Engineer: What surface does the binder cover on this target, an HTH HARE-type domain-containing protein from Methylobacteriaceae?

The target sequence is: MAVPQIINTLTTKRNEIEAHIAELRRQLALAERDLSSVTAVLALYELSPTSQTRFPAYAHLNRLFAYGEMFGLCKAAIEAAGKPLTTREIALAVIHAKGWDEADRMLRKAVAYRLIQSLTRAATQGRIADAGRRKNVRVWALPPSNGVTSRTSSS

The starting minibinder is: NFSEEEKEQIRVMASDYLDKAKANVARMRRRADEEGDLDGLELATLQLEIAELTYLHVLEIINR

Predicted structure:
């Protein structure tokens, strides 16, 4: 026989669970903002002239990437774009791939800072190419195809 | 939760850090002009931008 009442009951329960998940996500986002805020204040009290450039927010950024993941995402971003990208453009792509908040200006700059250091080392090792500069910022490209192993050389 | 005195102390510390970041950009710009070290300038520029956002974020925190 028809079971429309069971379907309505299950639909109502699904909606309640989805709303609960949305509330938990909101609470998590607020907690993450509070953590970043407290970390920023603590960093200001701990700064010294020789402590250099510890970022007050997202100071643990490297721990949010698996081994090799950051560089892999950088290469994927350049590959998908089909053209050289600035460090800041790559940072946005990395944030997007991680499902992070692309509107978070502090996060974008923190990722960009980490990427410059990683990409500079990779370029010295020949794993990525320094494609010059735009407005005093580096532009990055995939390495030349002159004997470097590449899995995407069909085009 | 911050007293007015604590708020002012925190604001001054963040402002001092911001001033140091501005001075570092000025130094690295001169070095880029004289020696071509554009990598140092790019890093210093990002550090200044982070310091600017940190300052604004700190002001937000202490006034909650």
């Amino acid at each position: 026989m028809a079971v429309p009442q069971i379907i309505n009951t299950l639909t109502t329960k699904r909606n309640e669970i989805e709303a609960h998940i949305a509330e938990l996500r909101r609470q998590l986002a607020l907690a993450e903002r509070d953590l970043s805020s407290v970390t920023a204040v603590l960093a200001l009290y701990e700064l010294s002239p020789t402590s250099q450039t510890r970022f007050p927010a997202y100071a643990h950024l490297n721990r949010l990437f698996a081994y090799g993941e950051m560089f892999g995402l950088c290469k994927a971003a350049i590959e998908a774009a089909g053209k050289p990208l600035t460090t800041r453009e790559i940072a946005l792509a990395v944030i997007h791939a991680k499902g992070w908040d692309e509107a978070d200006r502090m996060l974008r700059k923190a990722v960009a800072y980490r990427l410059i250091q990683s990409l500079t080392r990779a370029a010295t090792q020949g794993r990525i190419a320094d494609a010059g500069r735009r407005k005093n910022v580096r532009v990055w490209a995939l390495p030349p195809s002159n004997g470097v192993t590449s899995r995407t050389s069909s085009s | 939760n911050f007293s007015e005195e604590e708020k002012e102390q925190i604001r001054v510390m963040a402002s001092d850090y911001l001033d140091k970041a501005k001075a570092n950009v000025a130094r690295m710009r001169r070095r880029a002009d004289e020696e071509g070290d554009l990598d140092g300038l790019e890093l210093a520029t990002l550090q200044l931008e982070i310091a600017e956002l940190t300052y604004l974020h700190v002001l937000e925190i202490i006034n909650r």

Analyst: It covers several helices, a loop and some strand residues, where hydrophobic side chains lie among arginines and lysine. Binder helix 2 makes most of the contacts, helped by helix 1. All structures and binding effects here are computed, and none has been tested experimentally.

Engineer: The first round changes binder I to N at position 10, L to Y at 43 and L to N at 46. What happens?

Analyst: Predicted affinity falls. Originally I10, in helix 1, touches target Y45, while L43 and L46, in helix 2, lie against target Y113 and I116. Polar asparagines may suit these hydrophobic contacts poorly, but the variant has no reliable placement to confirm that.

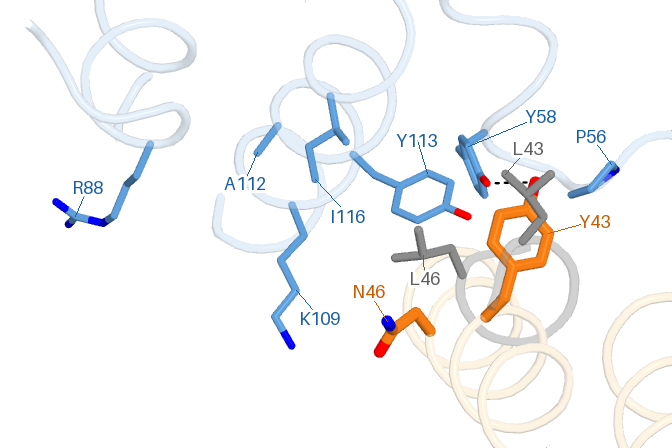
Close-up of L to Y at 43 and L to N at 46 near target Y113 and I116, with old side chains gray, new ones orange and target residues blue. Here and below, any dashes link polar atoms that lie close in one sampled model; only those that persist from model to model count as bonds in the text.

Engineer: What about I to L at position 10 with E to L at 42?

Analyst: The pair ranks worse. In the baseline, helix 2's E42 touches target I116 and V137 and hydrogen-bonds to the backbone of target R138. Leucine's side chain cannot make that bond, though the new pose is too uncertain to blame either substitution.

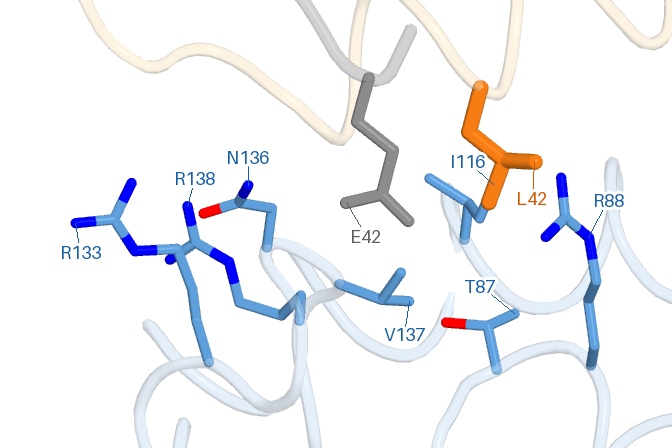
E to L at 42 near target I116, V137 and R138.

Engineer: And L to F at position 38, L to K at 43 and T to I at 54, all in helix 2?

Analyst: These are predicted to boost binding and become the baseline. F38 keeps target R133 and adds N136. K43 still lies against target Y113 and I116, presumably through its hydrocarbon stem. I54 rests on target M106, which threonine only grazed, and binder H57 gains a hydrogen bond to target D34. No substitution can claim the gain alone.

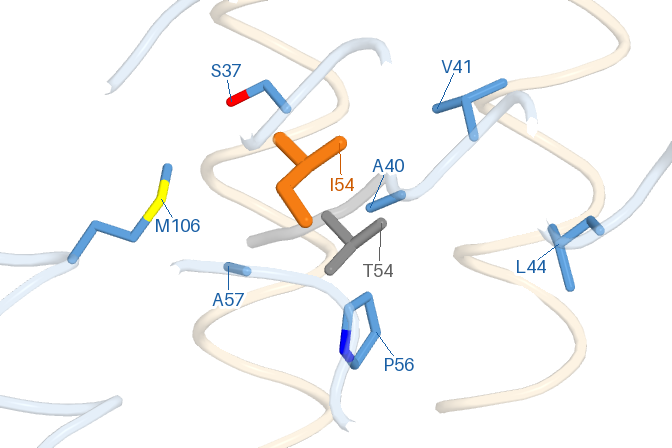
T to I at 54 near target A40 and M106.

Engineer: How about F to L at position 38 with H to F at 57?

Analyst: Predicted affinity holds about level, so the baseline stays. L38 keeps target R133 but loses N136. Late in helix 2, F57 gives up histidine's hydrogen bonds to target D34 and S37 and meets A40 in a shifted pose. New contacts elsewhere may compensate.

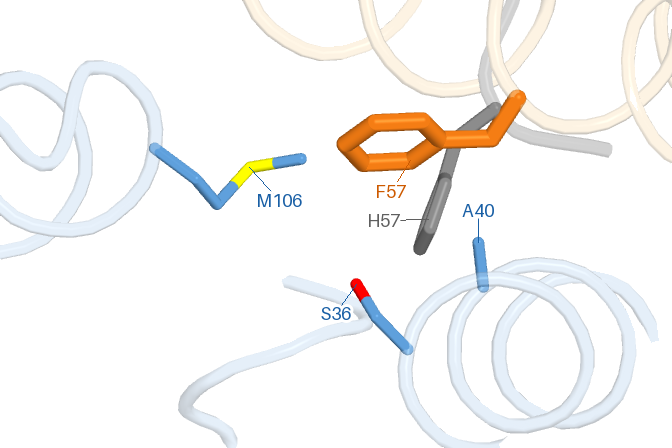
H to F at 57 near target A40 and M106, with the old binder laid onto the new pose.

Engineer: What follows from A to V at position 14, E to D at 49 and I to K at 50?

Analyst: They rank far worse. In the baseline, helix 1's A14 grazes target V41. In helix 2, E49 forms salt bridges with target R88 and K109, and I50 touches F55, K109 and A110. Lysine would bring positive charge into that partly hydrophobic spot beside K109, a plausible cost, although the variant's pose is uncertain.

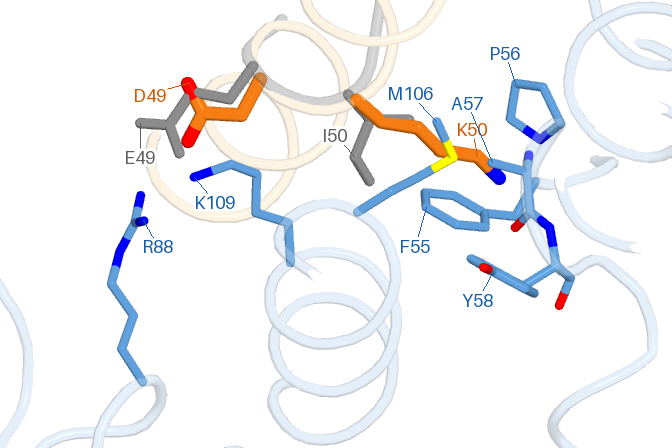
I to K at 50 and E to D at 49 near target F55, R88 and K109, with the variant laid onto the earlier pose.

Engineer: And M to K at position 13 with A to L at 14?

Analyst: The pair is predicted to be advantageous and is carried forward. On helix 1, K13 keeps methionine's contact with target Y45 and trades V41 for L44. The larger L14 now rests on V41, and binder Y17 and I54 reach target F55 as I50 leaves it. Fuller hydrophobic coverage may explain the gain.

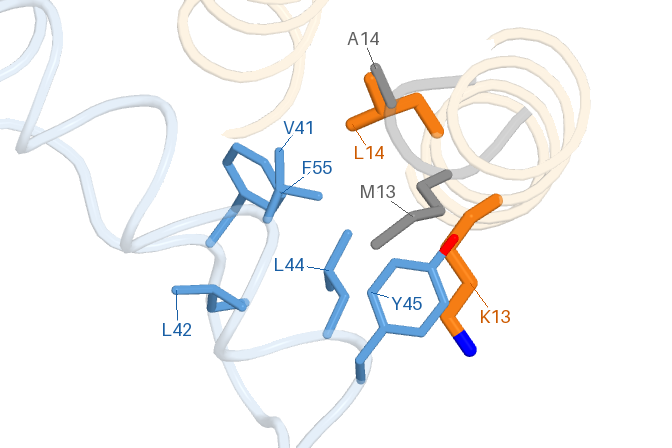
M to K at 13 and A to L at 14 near target V41, L44 and Y45.

Engineer: What about K to S at position 20 with L to A at 46?

Analyst: Predicted affinity falls sharply. Position 20, in helix 1, makes no lasting target contact either way. L46 touches target R88, K109, A112, Y113 and I116, while alanine keeps only Y113. A gap in the middle of the interface is the likelier cause.

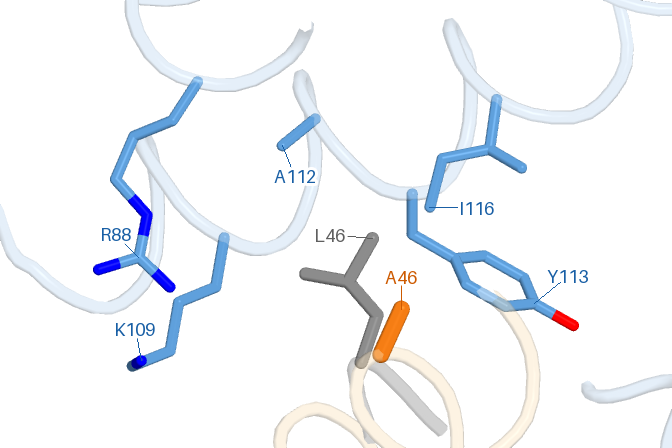
L to A at 46 near target R88, K109, A112, Y113 and I116.

Engineer: And H to Y at position 57 alone?

Analyst: It ranks better and joins the baseline. Histidine touches target R33 and hydrogen-bonds to D34 and S37. Tyrosine drops those bonds but spans R33 and M106, suggesting that a broad ring between arginine and methionine is worth more here.

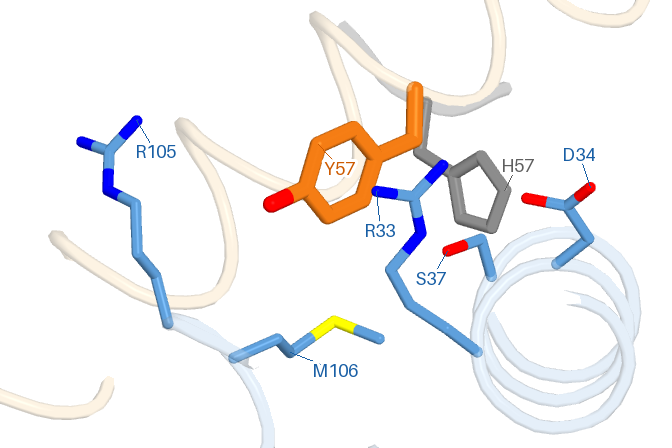
H to Y at 57 near target R33, D34, S37 and M106.

Engineer: What about Q to F at position 9 with Y to K at 57?

Analyst: That is predicted to diminish binding greatly. Helix 1's Q9 only brushes target Y45, and F9 finds no stable partner. K57 loses the ring's contacts with target R33 and M106, and may be repelled by R33. Contacts with target V38, A40 and L44 also disappear.

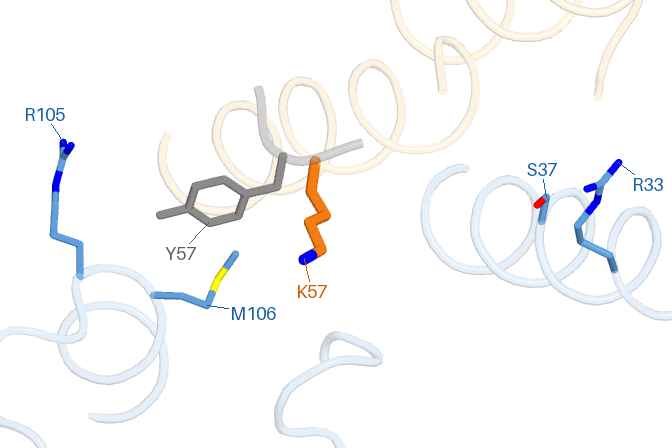
Y to K at 57 near target R33 and M106.

Engineer: How do R to A at position 11, Y to F at 17 and T to I at 45 fare?

Analyst: They are predicted to be tolerated, and the baseline stands. Position 11, in helix 1, stays clear of the target, and position 45, in helix 2, only skims target R88 either way. Helix 1's Y17 touches target L44 and F55 and hydrogen-bonds to the F55 backbone, while F17 retains just L44.

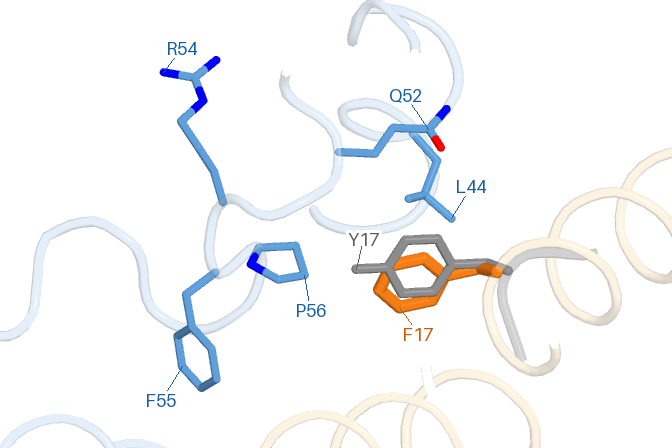
Y to F at 17 near target L44 and F55.

Engineer: And Y to F at position 17 by itself?

Analyst: The ranking is essentially unchanged, so tyrosine stays. Phenylalanine loses the backbone hydrogen bond but touches target L44, Q52 and F55. The hydroxyl appears dispensable.

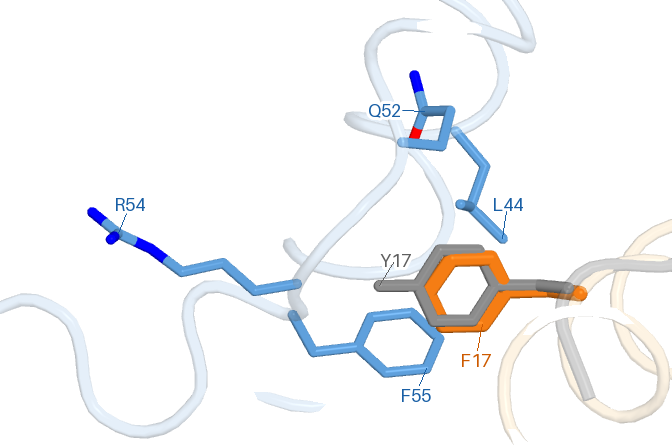
Y to F at 17 near target L44, Q52 and F55.

Engineer: What about T to L at position 45, E to S at 49 and L to I at 53?

Analyst: The set is predicted to be severely damaging. L45 loses threonine's faint contact with target R88, while I53, further along helix 2, keeps leucine's partners, target R105, M106 and K109. S49 still touches K109 but loses the salt bridges to it and R88. That missing charge is the leading suspect, though it is not isolated.

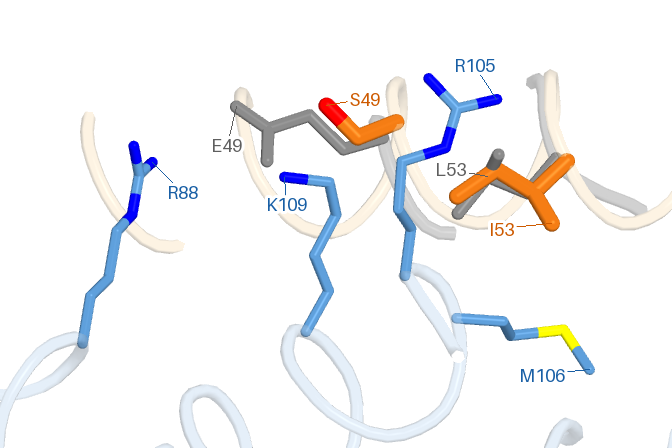
L to I at 53 and E to S at 49 near target R88, R105, M106 and K109.

Engineer: And Q to A at position 9, Y to H at 17 and F to L at 38?

Analyst: Predicted affinity hardly moves, and none is kept. A9 brushes target Y45 as glutamine does. H17 keeps target L44 but loses F55, and L38 touches target R138 as well as R133. These positions seem forgiving of such swaps.

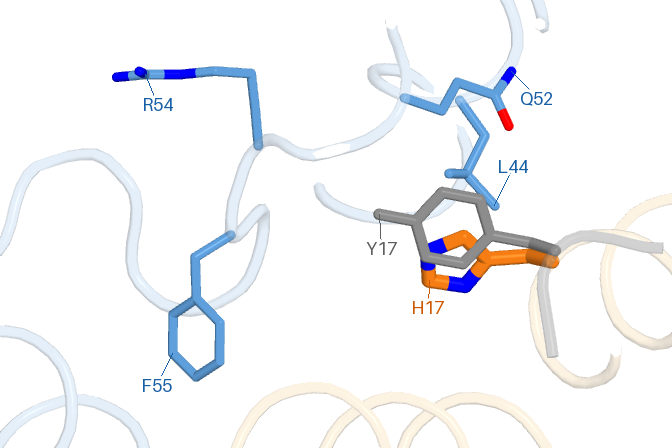
Y to H at 17 near target L44 and F55.

Engineer: What happens with L to A at position 18 and D to N at 39?

Analyst: Predicted affinity rises substantially, making this the baseline. Position 18, in helix 1, has no stable target contact before or after. Early in helix 2, N39 keeps aspartate's contact with target I116 and hydrogen bond to T120, but replaces the R138 salt bridge with a hydrogen bond. Binder Y17 gains target P56 and a bond to the R54 backbone. A neutral amide may be easier to bury, or A18 may let helix 1 settle differently, but the contacts do not fully explain so large a gain.

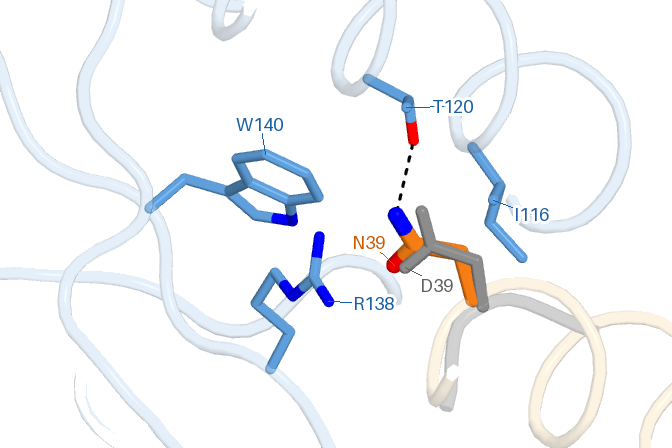
D to N at 39 near target I116, T120 and R138.

Engineer: How about F to Q at position 38?

Analyst: It ranks about the same, and phenylalanine stays. The ring lies against target R133, whereas glutamine only skims R133 and R138. Binder E42 gains a salt bridge with R138, which may offset the loss.

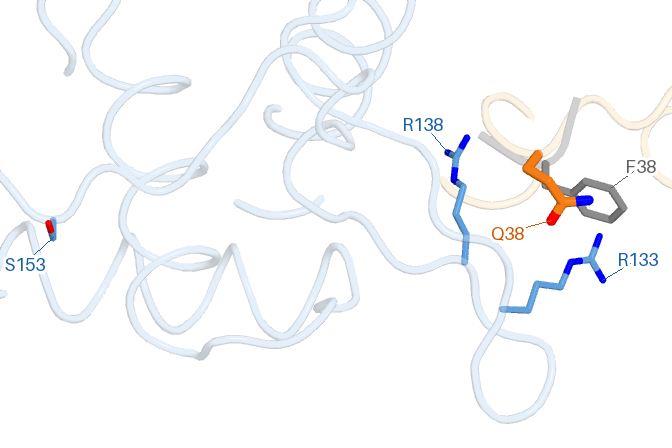
F to Q at 38 near target R133 and R138.

Engineer: And E to D at position 49?

Analyst: This is predicted to diminish binding, so glutamate stays. Aspartate keeps the salt bridges to target R88 and K109, but binder L46 loses R88 and binder I50 loses K109. The shorter side chain may hold those partners where its neighbors cannot reach them, suggesting that length matters alongside charge.

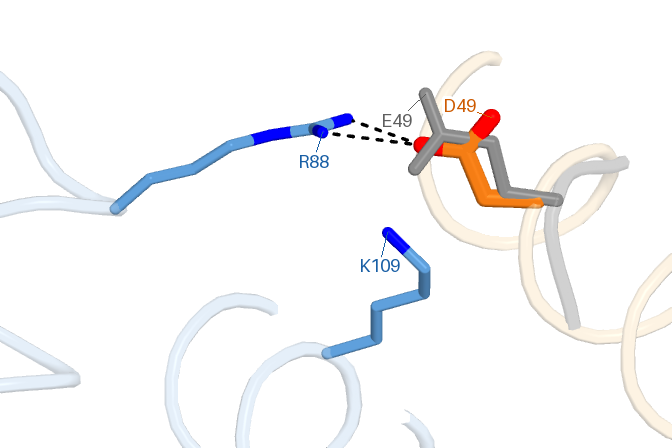
E to D at 49 near target R88 and K109.

Engineer: Which design comes out best?

Analyst: The one carrying K13, L14, A18, F38, N39, K43, I54 and Y57. It ranks far better than the start, and its interface is predicted with confidence.

Its sequence is: NFSEEEKEQIRVKLSDYADKAKANVARMRRRADEEGDFNGLEKATLQLEIAELIYLYVLEIINR

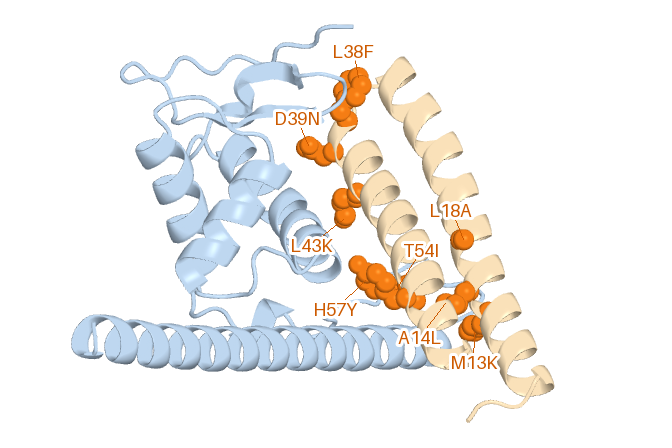
The whole final complex, with the target pale blue, the binder pale orange and side chains that differ from the start as orange spheres.

Engineer: What does this target want from a binder?

Analyst: The predictions favor a helix with substantial hydrophobic side chains at its center: binder L46 against target A112 and Y113, and I50 and L53 against target M106 and K109. Beside them, glutamate at 49 pairs with target R88 and K109, and tyrosine at 57 spans R33 and M106. At the helix's other end, the best design has binder E42 against target I116 and V137, and N39 bonding to T120 and R138. Binder K13 and Y17 cover target L44 from helix 1, although 17, like 38, accepts alternatives.

The predictions argue against shortening 49, even with its charge intact. On evidence from combined substitutions, they also disfavor removing that charge, a small or polar residue at 46, leucine at 42, and lysine at 50 or 57.